# A nanobody against the regulatory protein MunI, swap by swap

The nanobody covered a patch of helix and loop on the regulatory protein MunI from Candidatus Roizmanbacteria. The surface was largely polar, with asparagines and aspartates scattered among a few nonpolar side chains.

Target sequence: MKYKHTYGRLGKEISRIRKAKDISQDNLAVNCNIDRSYLSEIEEGKANPSLKILCNIADGLNIQISQLFINI

Starting nanobody: QVQLQESGGGLVQAGGSLRLSCAASGTDLSINIMGWYRQAPGKERELVAGINTFGTTAYADSVKGRFTISRDNAKNTVYLQMNSLKPEDTAVYYCAVKVGPGILTPSTADYWGQGTQVTVSS

A model of the two together, with the target as the first chain:
């Protein structure tokens, strides 16, 4: 229950920041070595990404990982 | 020791095509993130195309629909097929690889080739 909301909000925040920086899903997925469909699932809140994957995403977006959790 | 060797550059008329190759030794490109970058005089190195270990590809907006990155695992080689070339594509093209954990950017790439000049005349 609690983590379902968290992954939903996390995915929305990743999508929001990525789009604000004009970064495509393909570009982020390639640079972070993530399957593009898995990145899509992460952004939709359907995935359970590891801390390692979230760190790579934050690095690929050039942000602190804490920024992904602002709305959680 | 990892080495990357680009080839396939040269002089071509606008509208023409070139195919760049990046042959690797000392690492297996099928398990690494690979990218093609380019640098025009007075400009910063920019991503042109990338391919990751899942086969996902990405392209700079300026080359989408004209350039195609591909990988031949048997030859441990990555290609950049460049079609409908424009004078603004003139640059030195570099291949880069990220070995091990982390992301691929110009500042994080572990190895670079020496570069191959592409010149597109109008």
């Amino acid at each position: 229950m609690k983590y379902k909301h968290t992954y939903g909000r996390l995915g929305k925040e990743i999508s929001r920041i990525r789009k604000a920086k004009d970064i495509s899903q393909d570009n982020l997925a390639v640079n972070c070595n993530i399957d593009r469909s898995y990145l899509s699932e992460i952004e939709e809140g359907k995935a359970n990404p590891s801390l390692k994957i979230l760190c790579n995403i934050a690095d690929g977006l050039n942000i602190q990982i804490s920024q992904l959790f602002i709305n959680i | 020791q990892v080495q990357l060797q680009e080839s396939g550059g040269g002089l071509v008329q606008a509208g023409g095509s070139l195919r760049l190759s990046c042959a690797a030794s000392g690492t297996d490109l099928s398990i690494n993130i690979m990218g093609w970058y380019r640098q025009a005089p007075g400009k910063e190195r920019e991503l042109v195309a990338g391919i990751n270990t899942f086969g996902t590809t990405a392209y700079a907006d300026s080359v989408k629909g004209r350039f195609t990155i591909s990988r031949d695992n048997a030859k441990n080689t990555v290609y950049l097929q460049m079609n409908s070339l424009k004078p603004e594509d003139t640059a030195v093209y570099y291949c880069a690889v990220k070995v091990g954990p982390g992301i691929l950017t110009p500042s994080t790439a572990d190895y670079w080739g020496q570069g191959t000049q592409v010149t597109v005349s109008s």

Residues are numbered sequentially along each chain, not by an antibody scheme. The binder's CDR1 and CDR2 loops met the target around Val30 and Asn33, where a helix ran into a loop, while CDR3 reached from target Asn31 toward Asn56 and Asp59. All structures and effects on binding described here came from computation, not experiment. Each step was made on the best design so far, called the reference, and compared with it.

## Step 1: p.Asn52Glu + p.Thr57Asn + p.Ile103Val

With these three swaps, the modelled interaction became much weaker. In the starting design, binder Asn52 hydrogen-bonded to the backbone of target Ala29 and Ile34, Thr57 grazed the surface, and Ile103 lay against target Asn31, Cys32, Asn56 and Asp59. The variant could not be placed reliably, so its contacts were unknown. The starting design remained the reference.

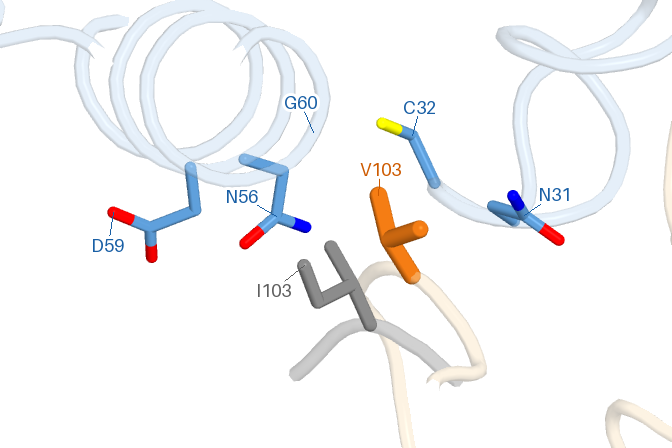
The p.Ile103Val swap, overlaid on the earlier pose near target Asn31, Cys32, Asn56 and Asp59, with the old side chain gray, the new one orange and target residues blue. Only one of the repeated predictions is pictured each time, with dashes for its possible hydrogen bonds; the text goes by what most predictions agree on, which may be fewer bonds.

## Step 2: p.Phe54Glu

Glutamate at binder position 54 was predicted to diminish binding greatly. The phenylalanine ring had rested on target Asn33, Ile34 and Asp35, and without it no dependable arrangement emerged. Losing a broad nonpolar face while bringing a negative charge near Asp35 could both have hurt. The swap was dropped.

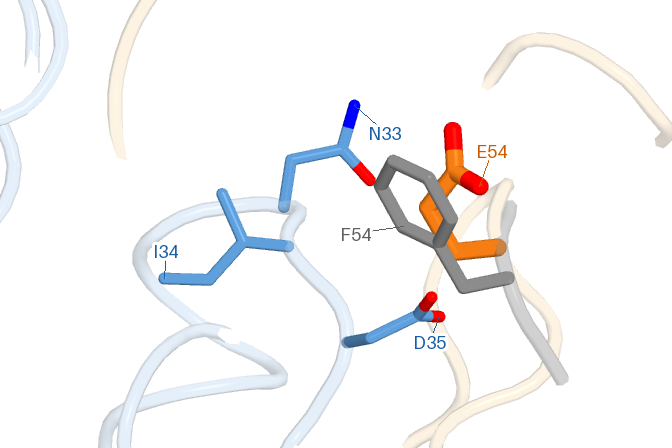
The p.Phe54Glu swap beside target Asn33, Ile34 and Asp35.

## Step 3: p.Ile33Leu

Leucine at binder position 33 was inferior by the score and was not kept. Isoleucine had touched target Val30 and Asn33, whereas leucine held only Asn33. The backbone hydrogen bond between binder Leu104 and target Asn31 also disappeared. Leucine and isoleucine are the same size but branch at different carbons, so shape probably mattered here.

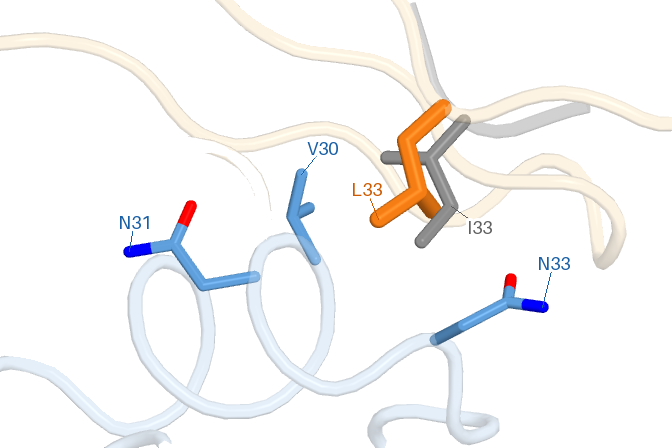
The p.Ile33Leu swap with target Val30, Asn31 and Asn33.

## Step 4: p.Thr53Ile + p.Thr56Ala + p.Gly102Ile

This combination was predicted to destabilize the complex severely. Binder Thr53 had hydrogen-bonded to target Asn33 through both backbone and side chain, Thr56 had leaned on target Val30 and Arg36, and Gly102 had made only glancing contact. Isoleucine lacks threonine's hydroxyl, which suggested one cost at position 53, but three changes and an uncertain pose left the cause unresolved. The reference stood.

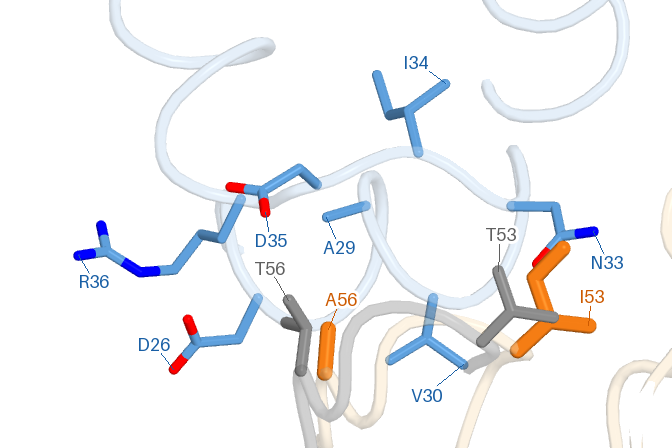
The p.Thr56Ala and p.Thr53Ile swaps near target Val30, Asn33, Ile34 and Arg36.

## Step 5: p.Gly50Ile + p.Ile51Val + p.Asn52Trp

Changing these three consecutive CDR2 residues made the modelled interaction far weaker. Binder Gly50 and Ile51 had only brushed target Val30, while Asn52 had nestled against target Val30 and Asn33. The added bulk at positions 50 and 52 may have crowded the site, though there was no trustworthy complex to inspect. None of the swaps was retained.

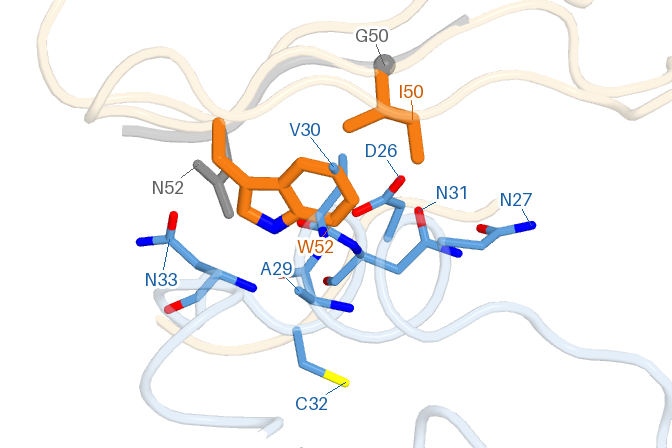
The p.Asn52Trp and p.Gly50Ile swaps, overlaid on the earlier pose near target Ala29, Val30 and Asn33.

## Step 6: p.Ile51Tyr + p.Asn52Thr + p.Leu104Arg

By the score, this trio was far inferior, and it was discarded. The swaps involved two hydrogen-bonding binder residues, Asn52 and Leu104, and left the binding geometry uncertain. Threonine is polar but shorter than asparagine, so it may have failed to reach the target backbone. The tyrosine or arginine could also have contributed.

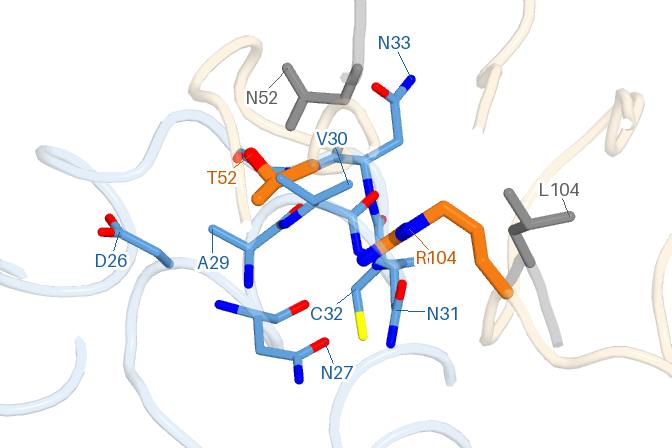
The p.Asn52Thr and p.Leu104Arg swaps, overlaid on the earlier pose near target Ala29, Asn31 and Ile34.

## Step 7: p.Ile33Leu + p.Gly50Glu + p.Ile103Val

Together, these swaps were predicted to diminish binding sharply, so the reference was unchanged. Both binder isoleucines had pressed against the target, and no credible placement was found for the variant. Leu33 had already been unfavorable alone. A charge beside target Val30 and a shorter side chain at binder position 103 may have deepened the loss.

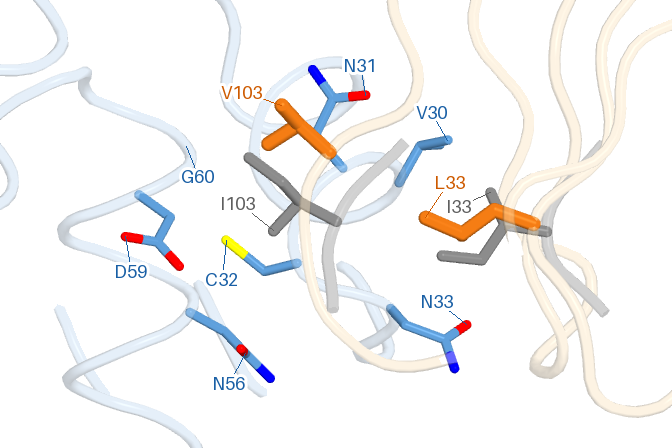
The p.Ile103Val and p.Ile33Leu swaps with target Val30, Asn31, Asn33 and Asn56.

## Step 8: p.Leu104His

Histidine at binder position 104 left the modelled interaction essentially unchanged. The backbone hydrogen bond to target Asn31 gave way to a faint contact, while binder Ile103 gained packing against target Gly60. The two changes may have offset each other, or the bond may have contributed little. Leucine stayed.

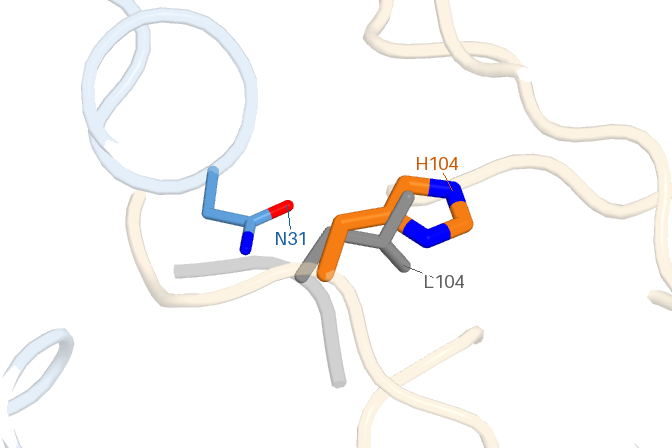
The p.Leu104His swap beside target Asn31.

## Step 9: p.Asn52Glu

On its own, glutamate at binder position 52 was predicted to destabilize the complex greatly. Asparagine had bonded to the backbone of target Ala29 and Ile34, whereas the variant had no reliable pose. An amide can donate hydrogen bonds to backbone carbonyls, which the longer, negatively charged glutamate cannot. A need for asparagine's particular reach and bonding pattern would also fit the tryptophan and threonine variants. Asn52 was retained.

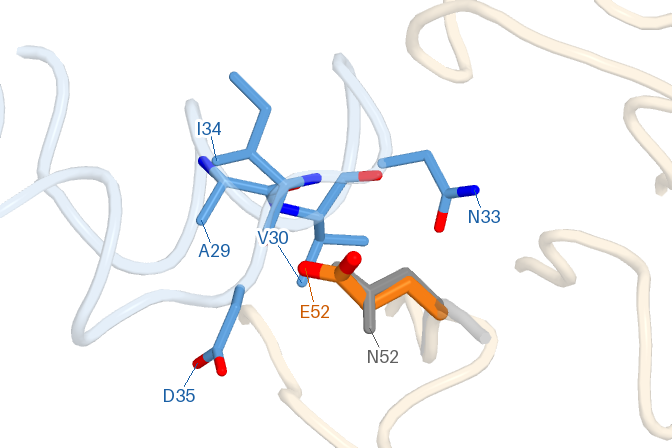
The p.Asn52Glu swap, overlaid on the earlier pose near target Ala29, Val30, Asn33 and Ile34.

## Step 10: p.Ile33Thr + p.Thr56Leu + p.Thr57Tyr

The modelled interaction weakened drastically with this set, which was put aside. All three original binder residues had bordered target Val30, although Thr57 only lightly. A more polar residue on one side and larger ones on another may have spoiled that fit, but the variant's placement was too doubtful to tell.

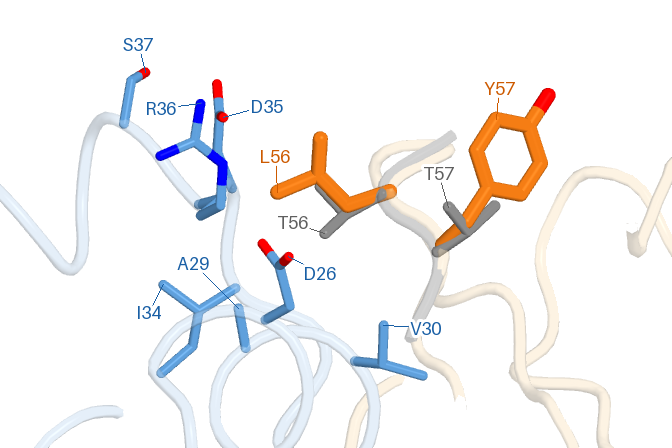
The p.Thr56Leu and p.Thr57Tyr swaps, overlaid on the earlier pose near target Asp26, Val30 and Arg36.

## Step 11: p.Phe54Asn

Asparagine at binder position 54 was far inferior by the score. As with glutamate, removing the ring from target Asn33, Ile34 and Asp35 left no convincing complex. Asparagine is neutral, so charge repulsion could not explain both results, and lost nonpolar packing was the likelier shared cause. The starting design was still the reference.

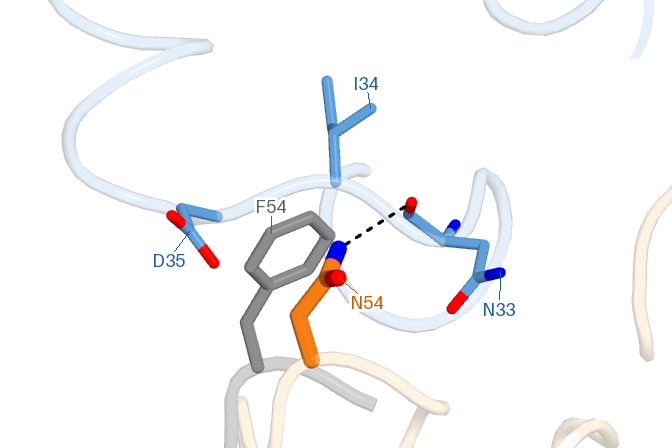
The p.Phe54Asn swap beside target Asn33, Ile34 and Asp35.

## Step 12: p.Asn32Ala

Alanine at binder position 32 was predicted to boost binding, and this variant became the reference. Neither the old nor the new residue touched the target consistently, so the contacts did not explain the gain. An indirect effect on the shape of CDR1, next to binder Ile33, was one possibility.

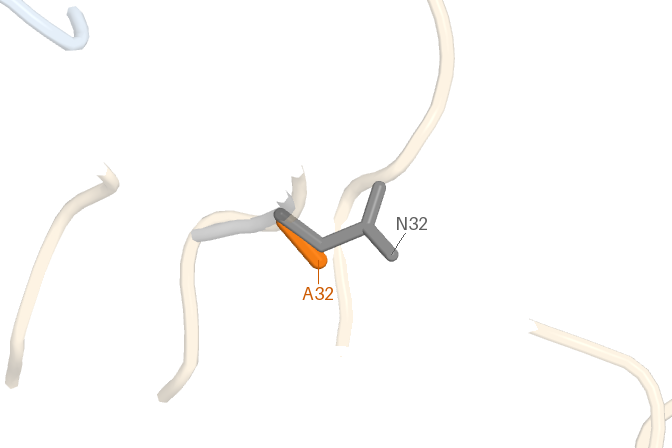
The p.Asn32Ala swap, with no target residue near enough to be drawn.

## Step 13: p.Ile103Gln

With glutamine at binder position 103, the modelled interaction got weaker. Isoleucine had covered target Asn31, Cys32, Asn56 and Asp59, while glutamine lay against Asn31 and Gly60 and hydrogen-bonded to the Asp59 backbone. Elsewhere, binder Ile33 lost its packing on target Val30, and binder Leu104 lost its bond to target Asn31. The new hydrogen bond apparently did not repay those losses, and the reference stood.

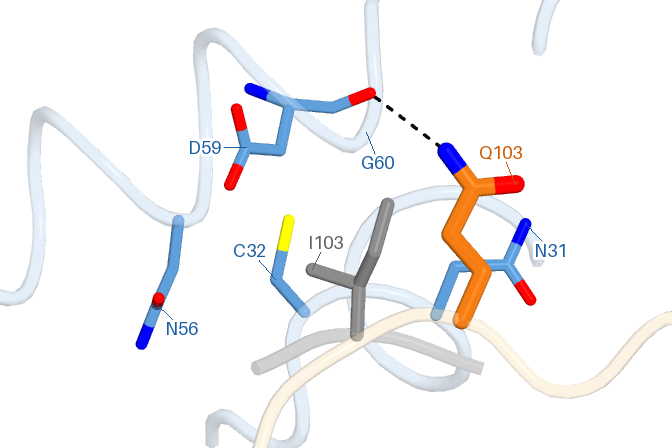
The p.Ile103Gln swap among target Asn31, Cys32, Asn56, Asp59 and Gly60.

## Step 14: p.Ala32Asn + p.Thr57Ala + p.Ile103Arg

These swaps were predicted to destabilize the complex heavily and were not carried forward. The first undid the gain of step 12, and binder Ala57 skimmed target Asp26 and Val30 much as threonine had. Binder Arg103 kept contact with target Asn31 but traded isoleucine's other partners for Asn62, and the Leu104 backbone bond was lost. The reversion and the altered CDR3 packing plausibly shared the cost.

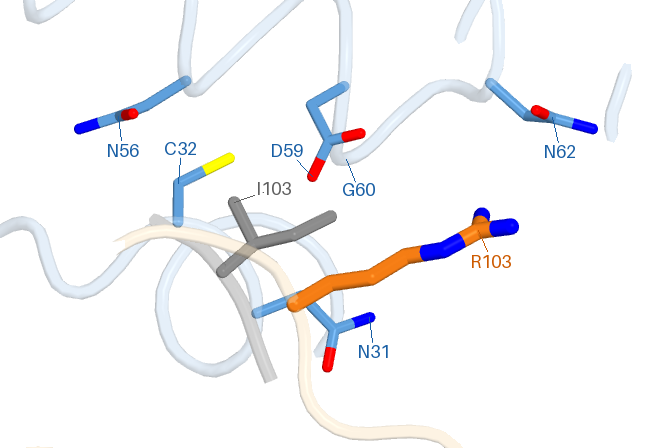
The p.Ile103Arg swap near target Asn31, Cys32, Asn56, Asp59 and Asn62.

## Step 15: p.Leu29Ser + p.Phe54Ile + p.Ile103Gln

With these three swaps, the modelled interaction became stronger, and all joined Ala32 in the new reference. Binder position 29 had no lasting target contact before or after. Binder Ile54 touched only Ile34 of the target loop that phenylalanine had spanned, and Gln103 exchanged isoleucine's packing for a hydrogen bond to the backbone of target Gly60.

Other binder residues shifted too. Ile33 moved from target Asn33 to Asn31, while Thr56 gave up its packing and hydrogen bond with target Arg36 to rest on Ala29 and bond to the Ile34 backbone. Gln103 had been unfavorable alone, so its companions either outweighed it or changed its setting. No single swap could be credited.

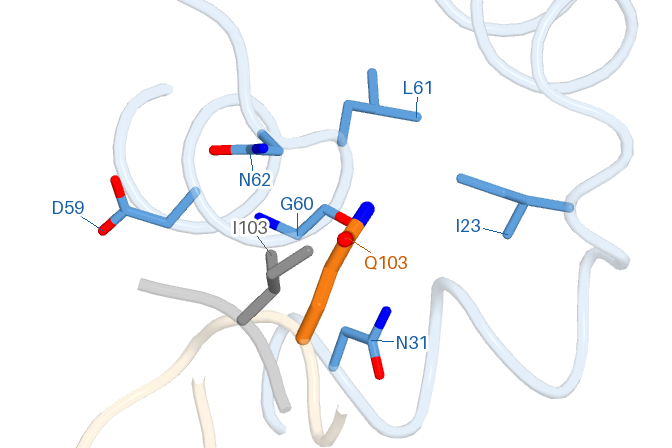
The p.Ile103Gln swap, with the old binder overlaid on the new pose, near target Asn31, Asp59, Gly60 and Asn62.

## Step 16: p.Gly102Phe

Phenylalanine at binder position 102 was predicted to diminish binding greatly, and glycine was kept. In the reference, Gly102 formed a backbone-to-backbone hydrogen bond with target Asn31, which phenylalanine hardly reached. Binder Pro101 also lost its packing on target Cys32 and Asn56, although binder Ile54 gained contact with target Asp35. Glycine's small size and flexibility probably let CDR3 lie close to the helix.

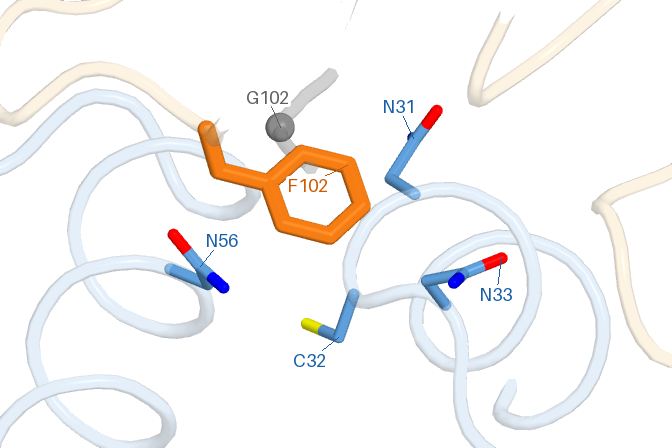
The p.Gly102Phe swap, with the old binder overlaid on the new pose, near target Asn31, Cys32 and Asn56.

## The resulting design

The best design was that of step 15, carrying p.Leu29Ser + p.Asn32Ala + p.Phe54Ile + p.Ile103Gln. It was far superior to the start by the score, and its interface was predicted with confidence.

Final sequence: QVQLQESGGGLVQAGGSLRLSCAASGTDSSIAIMGWYRQAPGKERELVAGINTIGTTAYADSVKGRFTISRDNAKNTVYLQMNSLKPEDTAVYYCAVKVGPGQLTPSTADYWGQGTQVTVSS

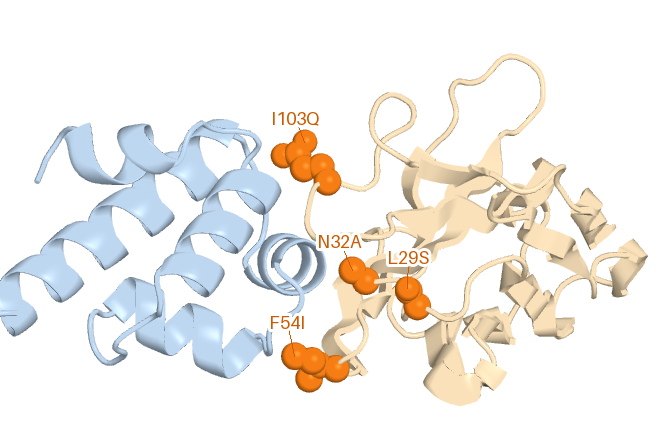
The whole final complex, with the target pale blue, the binder pale orange and the side chains that differ from the start as orange spheres.

## What this target wants from a binder

The predictions favored a CDR2 that hydrogen-bonded to the target where helix met loop. Binder Asn52 engaged the backbone of target Ala29 and Ile34, and every variant replacing it fared far worse. Binder Thr53 bonded to target Asn33, Thr56 to target Ile34, and Ala58 rested on target Asp26 and Asn27, though none of these three was tested alone. Nonpolar residues completed the patch: isoleucine was preferred to leucine at binder position 33, and position 54 accepted phenylalanine or, alongside other swaps, isoleucine.

In CDR3, the favored arrangement placed Pro101 against target Cys32 and Asn56, Gly102 at the backbone of target Asn31, and Gln103 at that of target Gly60. That glutamine was favored only together with binder Ser29 and Ile54. Without touching the target steadily, alanine was preferred to asparagine at binder position 32.

The predictions argued against replacing binder Asn52, putting a polar or acidic side chain at position 54, adding bulk at position 102, or trading the packing of Ile103 for a hydrogen bond with no other change.